Student: The target is a YhcH/YjgK/YiaL family protein from Clostridium.

Target sequence: MIFGDINNLGDMEKSLPGPILKTINYLKNNDFLNMKAGVYEIEGNDIFAQVIDATTKEKNDAKPEVHKKYIDVQFSVEGKEKIGFARDTGNNKITEDLLDEKDIKFYENAENEIDLIMKPGNFAVLFPNDVHRPACSVGTPESIRKVIVKVNTALL

Starting nanobody, numbered sequentially: QVQLQESGGGLVQAGGSLRLSCAASRSWVIDFENNWYRQPPGMQRELVATIDEDGSTDYADSVKGRFTISRDRARNTVYLQMNSLKPEDTGVYYCNALFSFDYYDFEFDYWGQGTQVTVSS

Folding the sequences together gives this model.
Amino acid sequence: MIFGDINNLGDMEKSLPGPILKTINYLKNNDFLNMKAGVYEIEGNDIFAQVIDATTKEKNDAKPEVHKKYIDVQFSVEGKEKIGFARDTGNNKITEDLLDEKDIKFYENAENEIDLIMKPGNFAVLFPNDVHRPACSVGTPESIRKVIVKVNTALL
Amino acid sequence: QVQLQESGGGLVQAGGSLRLSCAASRSWVIDFENNWYRQPPGMQRELVATIDEDGSTDYADSVKGRFTISRDRARNTVYLQMNSLKPEDTGVYYCNALFSFDYYDFEFDYWGQGTQVTVSS
């Protein structure tokens, strides 16, 4: 997992894989507040963006998830979101496995979960072994805008 | 933005065949979940066929063995081959592309305008 701020990358750019750096540059160079929610191509089906409007919810109403084919680059545009994060231990109880159909698997809970506080300009790079529980409220439920960029693992 | 355009509808006699096409405006759209729905006269829209990103297919029981969904990456097109058509297959057929990687209430679905299929007895 990589957590950062597009307004303060500093020396982090030297450590980012090329496809991830391309994604971070896309996030820096677009005005997502003025874009319609929807799906946008960056590099065919290898890299694409989802511009999303959502309402945050209580942590217990969200499920931890993993992906297999795509890396998530989650980016906060507006509002605050809590994303639960854990390394995948192999011990979490699976509640639904749709990896082959939809590139997603859900767990009931995740061991050793920590909270990432997402504020505007923050991003999180979540690899296949990074369990994440998105759309959790920091306090009370609130409206957020976020971008999720899907990056095909085959590019790494 | 993603756009979908259906074609290939029309009038056909019972027992006949039609091939519907769904052309996508972007090449990558057909690599994800693509669906065919139909809306029979006076009824709700119903799912007819699905093709997932791994190429797995699924069908409504009423059309199994008669209909085949497929994709052609070179033409950016999803097809519905409809054989042994029945009057009950009459309706407006819609193609749909669905982006549903996360389960927390933000799916992006794109719909075509529909094409009329009429099966006469």
């Amino acid at each position: 997992m990589i957590f950062g701020d597009i307004n303060n990358l500093g020396d982090m750019e030297k450590s980012l894989p090329g496809p991830i750096l391309k994604t971070i540059n896309y996030l820096k160079n677009n005005d997502f507040l003025n874009m319609k929610a929807g799906v946008y191509e960056i590099e065919g089906n290898d890299i694409f963006a989802q511009v999303i409007d959502a309402t945050t919810k209580e942590k217990n109403d969200a499920k931890p998830e993993v992906h297999k084919k795509y890396i998530d680059v989650q980016f906060s545009v507006e509002g605050k979101e809590k994303i639960g994060f854990a390394r995948d231990t192999g011990n979490n109880k699976i509640t639904e496995d749709l990896l082959d159909e939809k590139d997603i698997k859900f767990y009931e809970n995740a061991e050793n979960e920590i909270d990432l506080i997402m504020k505007p300009g923050n991003f999180a790079v979540l690899f296949p072994n990074d369990v994440h529980r998105p759309a959790c409220s920091v306090g009370t439920p609130e409206s957020i805008r976020k971008v999720i960029v899907k990056v095909n693992t085959a590019l790494l | 933005q993603v756009q979908l355009q259906e074609s290939g509808g029309g009038l056909v006699q019972a027992g006949g065949s039609l091939r519907l096409s769904c052309a996508a405006s972007r090449s990558w759209v057909i690599d994800f979940e693509n669906n065919w729905y139909r809306q029979p006269p006076g009824m709700q829209r119903e799912l007819v066929a699905t093709i997932d990103e791994d190429g797995s297919t699924d069908y409504a029981d009423s059309v199994k063995g008669r209909f085949t969904i497929s994709r052609d990456r070179a033409r950016n097109t999803v097809y519905l081959q409809m054989n042994s058509l029945k009057p009950e297959d009459t309706g407006v057929y819609y193609c749909n592309a669905l982006f549903s990687f996360d389960y927390y209430d933000f799916e992006f679905d794109y719909w075509g305008q529909g094409t009329q299929v009429t099966v006469s007895s």

Tutor: The structures and the changes in binding discussed here are all computer predictions, not lab measurements.

Student: The first step is Y103S, in the binder's CDR3 loop, where the tyrosine rests against target F106. What happens?

Tutor: It comes out behind in the prediction, with no reliable pose. In this arrangement, the ring may provide contact that a small serine cannot replace.

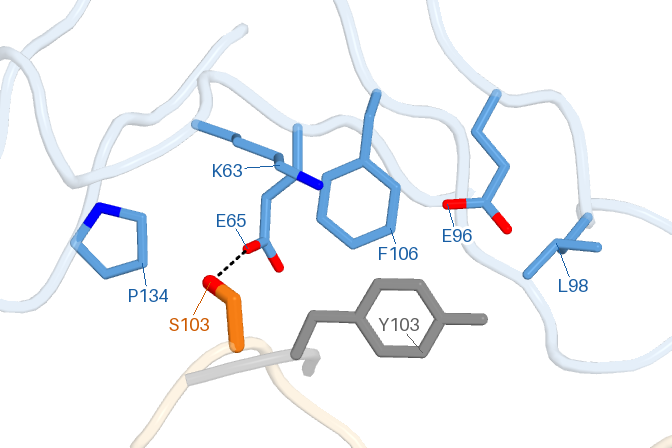
Y103S near target F106 and E65, with the old side chain gray, the new one orange and target residues blue. Each close-up shows one of several predicted models, with close polar atoms joined by dashes; some don't hold up in repeat predictions, and the text doesn't count them.

Student: Binder F108, also in CDR3, lies across target A37, G38 and V39. How does F108L fare?

Tutor: The model rates it less likely to bind and cannot place it confidently. Leucine is still hydrophobic, but a flat ring probably covers these small residues better.

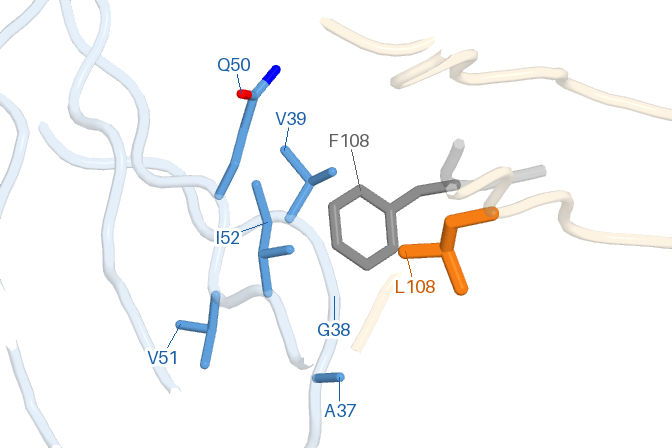
F108L beside target A37, G38 and V39.

Student: What about D54K in CDR2? The aspartate only grazes target D100 and E101.

Tutor: It is predicted to bind more weakly, and its pose is uncertain. A positive charge near acidic residues sounds attractive, so the contacts don't explain this result.

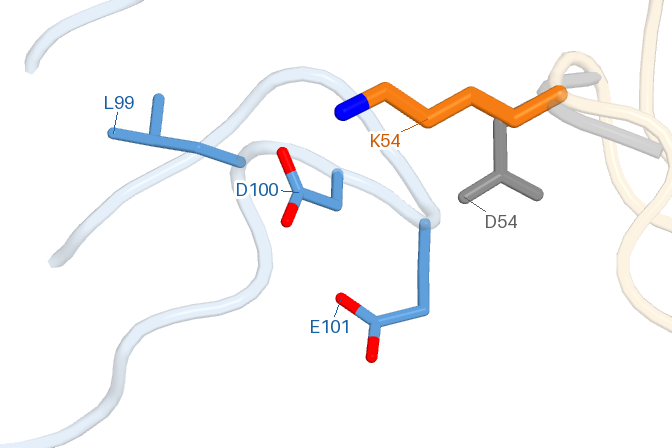
D54K overlaid on the earlier pose, near target D100 and E101.

Student: Binder F101 in CDR3 touches target F48, Y70, D103 and K150. And with F101Y?

Tutor: That falls behind in the prediction, without a dependable pose. The added hydroxyl may lack room or a hydrogen-bond partner, so we keep the starting design.

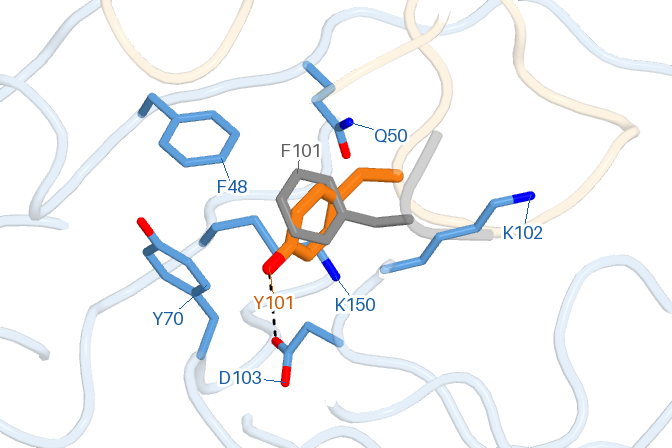
F101Y among target F48, Y70, D103 and K150.

Student: Next, F32V, E53D and Y103P come together. In the binder, CDR1's F32 contacts target N45 and F48, CDR2's E53 brushes target K69, E101 and K102, and Y103 meets target F106.

Tutor: By the model, this is far more likely to bind, and it becomes the best design so far. The pose shifts. Binder V32 has no steady contact, D53 forms a salt bridge with target K102, and P103 sits against target P134 while its backbone hydrogen-bonds to target K57.

CDR1 rearranges too. Binder R26 gains contact with target G44, S27's backbone bonds to target N45, and W28 trades its hydrogen bond with target E41 for one with G44's backbone. Binder D31 loses its bond to N45. The new fit probably underlies the gain, but no single mutation can take the credit.

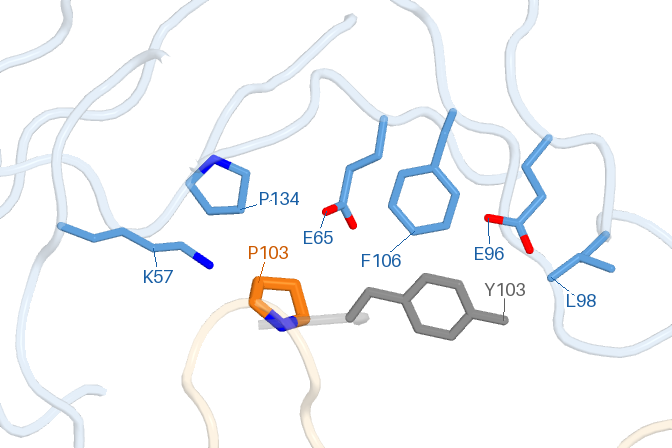
Y103P near target K57, F106 and P134.

Student: In that design, binder R26 touches target E41, G44 and N45, making a salt bridge with E41. What does R26H do?

Tutor: It comes out ahead in the prediction and is carried forward. Histidine hydrogen-bonds to E41 and lies against E41 and G44, while binder S27 gains contact with N45. A compact polar ring may fit here better than a long, flexible arginine.

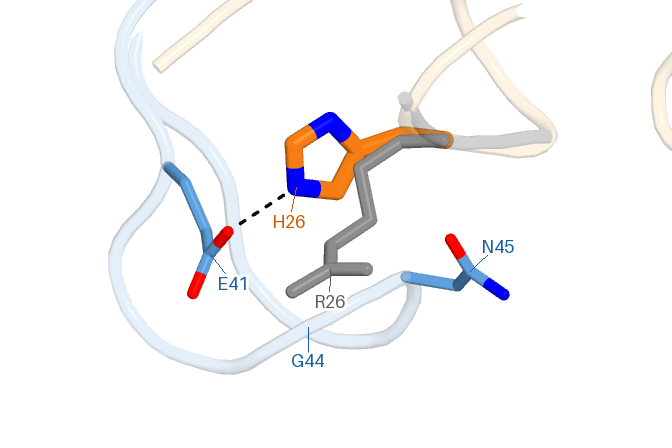
R26H with target E41, G44 and N45.

Student: Binder F108 still covers target A37, G38 and V39. How about F108W?

Tutor: Predicted binding is much weaker, and no convincing pose emerges. With leucine also behind, this patch seems to suit phenylalanine's particular size and shape.

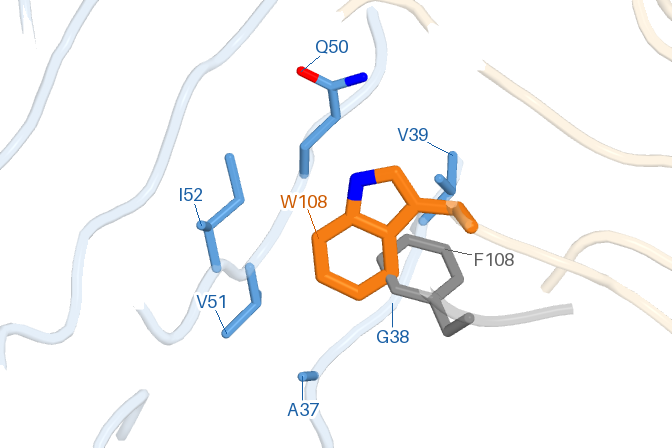
F108W beside target A37, G38 and V39.

Student: Binder Y104 in CDR3 nestles among target I52, A54, P134, A135, K146 and I148, and hydrogen-bonds to K146. What comes of Y104W?

Tutor: It is less likely to bind, by the model. Tryptophan keeps I52, A54, P134 and A135 but loses I148 and K146, including the hydrogen bond. The site apparently wants tyrosine's hydroxyl as well as a ring.

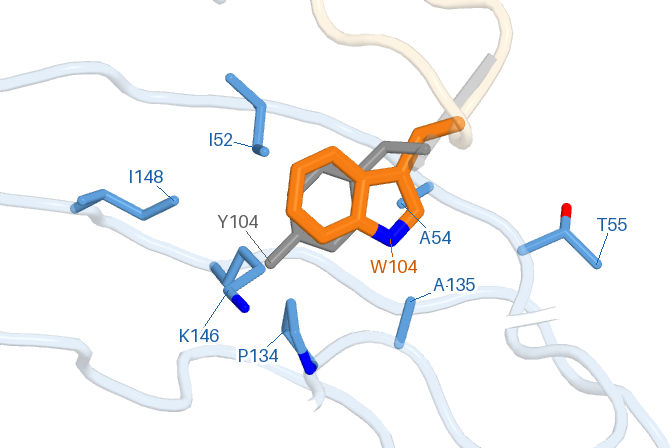
Y104W among target I52, A54, P134, A135, K146 and I148.

Student: Then F106V, where the binder's CDR3 phenylalanine meets target A37, I52 and D53?

Tutor: The prediction is about level, so the phenylalanine stays. Valine touches target I52 and A54, and binder F108 loses contact with target V39. A smaller hydrophobic group seems sufficient here, perhaps because it still reaches I52.

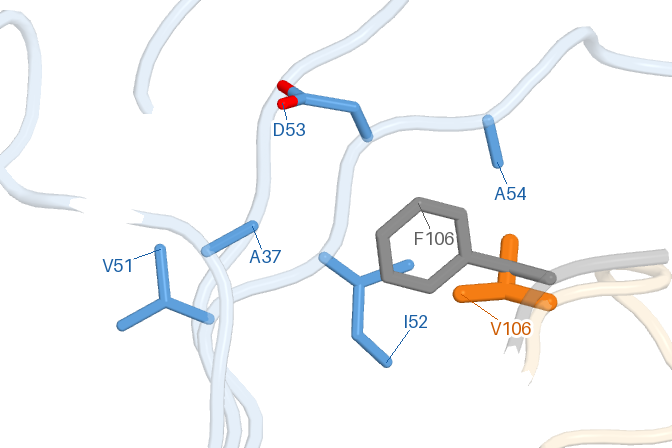
F106V near target A37, I52, D53 and A54.

Student: Since the pose shifted, binder F101 rests on target Q50 and I52. What does F101I bring?

Tutor: It lands far behind in the prediction. Isoleucine touches the same residues, and binder Y104 even gains a hydrogen bond to target Q74. But binder H26 loses target G44, and S27 loses its bond and contact with target N45. Phenylalanine's shape may help seat the binder so that CDR1 also reaches the target.

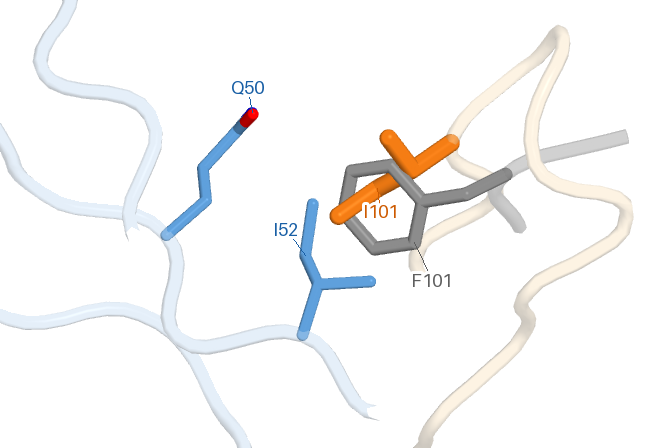
F101I against target Q50 and I52.

Student: Now take F101W, D102L and F106Y together. Binder F101 contacts target Q50 and I52, D102 just skims target K57, and F106 contacts target A37, I52 and D53.

Tutor: The model finds this much less likely to bind and gives no trustworthy pose. Larger rings may crowd the surface around I52, though the three mutations' effects can't be separated.

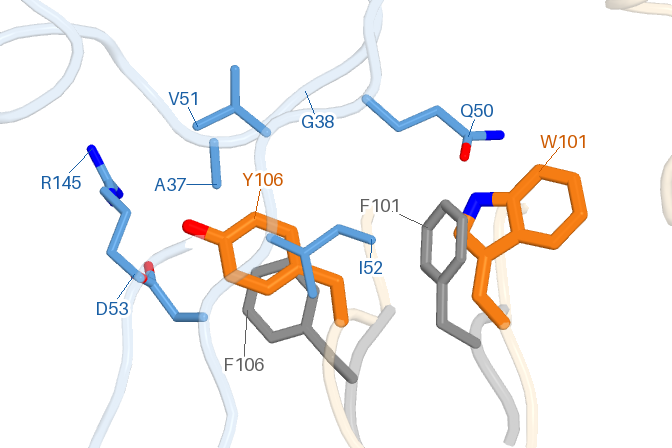
F101W and F106Y overlaid on the earlier pose, near target A37, Q50, I52 and D53.

Student: And F99L, Y104R and F106N, all in CDR3? Binder F99 touches target V39, Y104 occupies its site by target K146, and F106 lies by target I52.

Tutor: This combination is predicted to bind far more weakly, with its placement unclear. Removing three aromatic rings probably strips away much of the hydrophobic contact, but we can't single out one mutation.

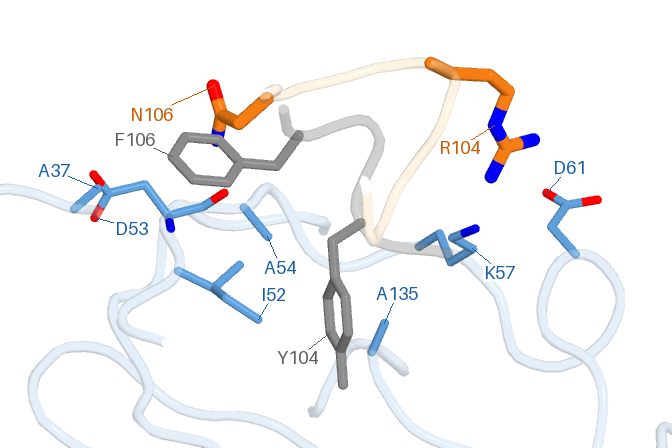
Y104R and F106N overlaid on the earlier pose, near target A37, I52, A54 and A135.

Student: Y104T by itself replaces the tyrosine that lies against target I52 and P134 and bonds to K146. How does it do?

Tutor: It trails by a wide margin in the prediction, with no settled pose. Threonine has a hydroxyl, but is presumably too short to fill the site or reach K146.

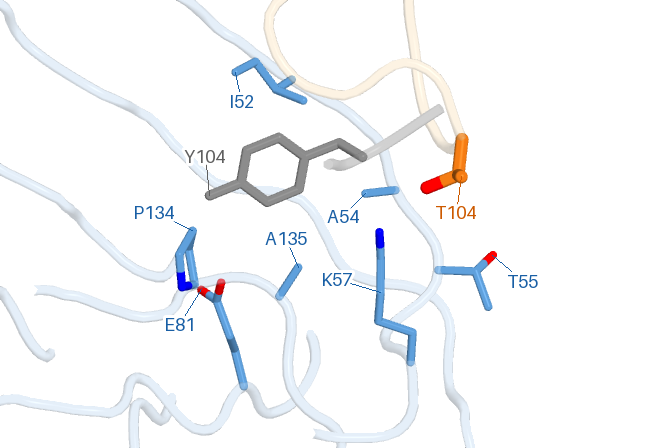
Y104T overlaid on the earlier pose, near target I52, A54, P134 and A135.

Student: Binder Y110, at the end of CDR3, hydrogen-bonds to the backbone of target V39. What about Y110F?

Tutor: It is far less likely to bind, by the model, and lacks a reliable pose. Only the hydroxyl is removed, which suggests that this hydrogen bond is an important anchor.

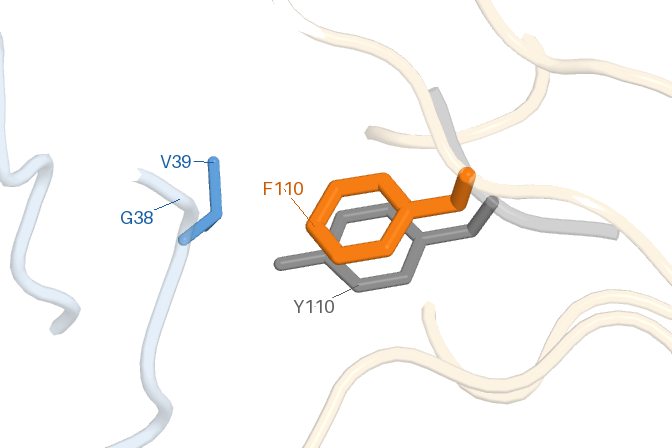
Y110F beside target G38 and V39.

Student: Binder P103 bonds through its backbone to target K57. What happens with P103S?

Tutor: It is predicted to bind more tightly and becomes the best design so far. Serine keeps the K57 bond and adds a hydrogen bond to target E65, which proline's side chain cannot make. Serine here came out behind in the starting design, so its value probably depends on the shifted pose.

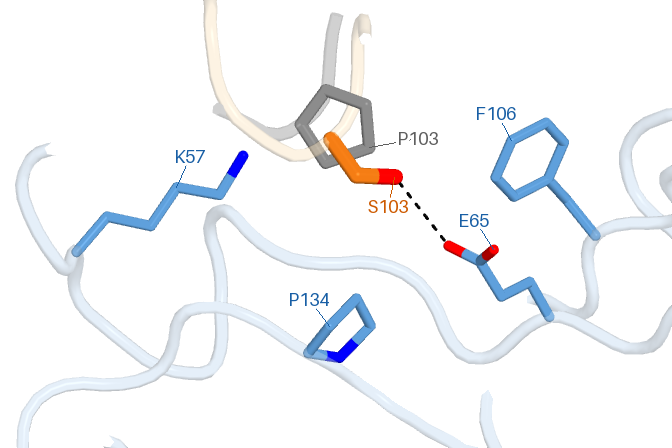
P103S with target K57 and E65.

Student: In this design, binder Y104 keeps its contacts, including target I52, I148 and the bond to K146. And Y104N?

Tutor: The prediction puts it far behind, with no clear pose. Asparagine can hydrogen-bond but, like threonine, probably lacks the necessary reach and hydrophobic surface.

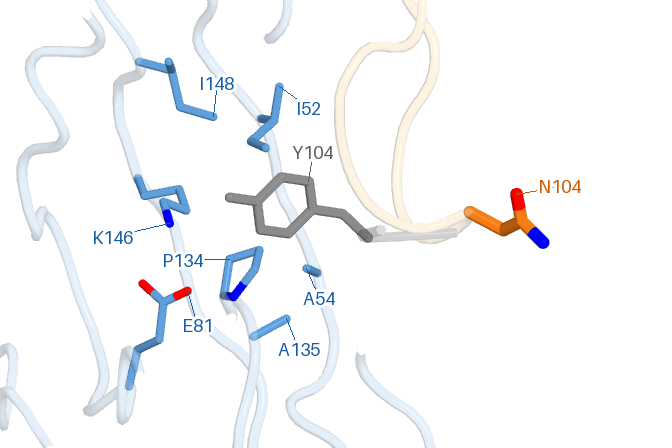
Y104N overlaid on the earlier pose, near target I52, K146 and I148.

Student: Which design is best overall?

Tutor: The one from the P103S step, which differs from the start by R26H, F32V, E53D and Y103S. It comes out far ahead of the start in the prediction, with a confidently modelled interface.

Final sequence: QVQLQESGGGLVQAGGSLRLSCAASHSWVIDVENNWYRQPPGMQRELVATIDDDGSTDYADSVKGRFTISRDRARNTVYLQMNSLKPEDTGVYYCNALFSFDSYDFEFDYWGQGTQVTVSS

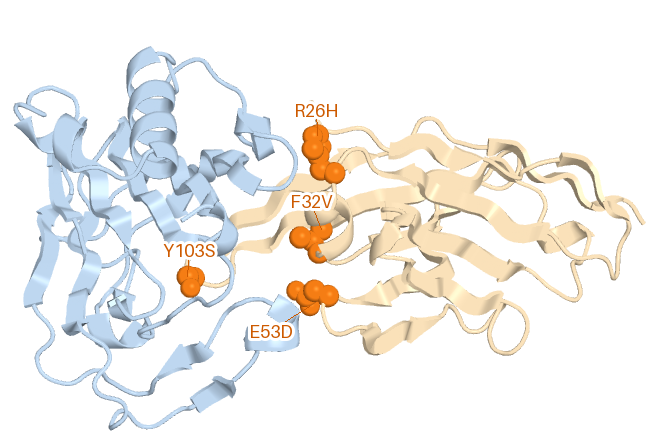
The whole final complex, with the target pale blue, the binder pale orange and side chains that differ from the start as orange spheres.

Student: So what does this target want from a binder?

Tutor: The predictions favor an aromatic CDR3 spread over the target's strands. Binder position 104 wants tyrosine, with its ring against target I52, P134 and I148 and its hydroxyl at K146. Position 110 wants tyrosine to bond to target V39's backbone. Phenylalanine suits 101, over target Q50 and I52, and 108, over target G38 and V39. Position 106 also accepts valine. Binder W28 and F99 cover V39 too, though neither is varied alone.

Around this core, the predictions favor compact polar partners: binder H26 for target E41 and, in the shifted pose, S103 for target K57 and E65. Binder D53 pairs with target K102, though its own contribution is not isolated.

They argue against resizing the rings at 101, 104 and 108, removing the hydroxyl at 110, or adding a charge, as in D54K, just because an opposite one lies nearby.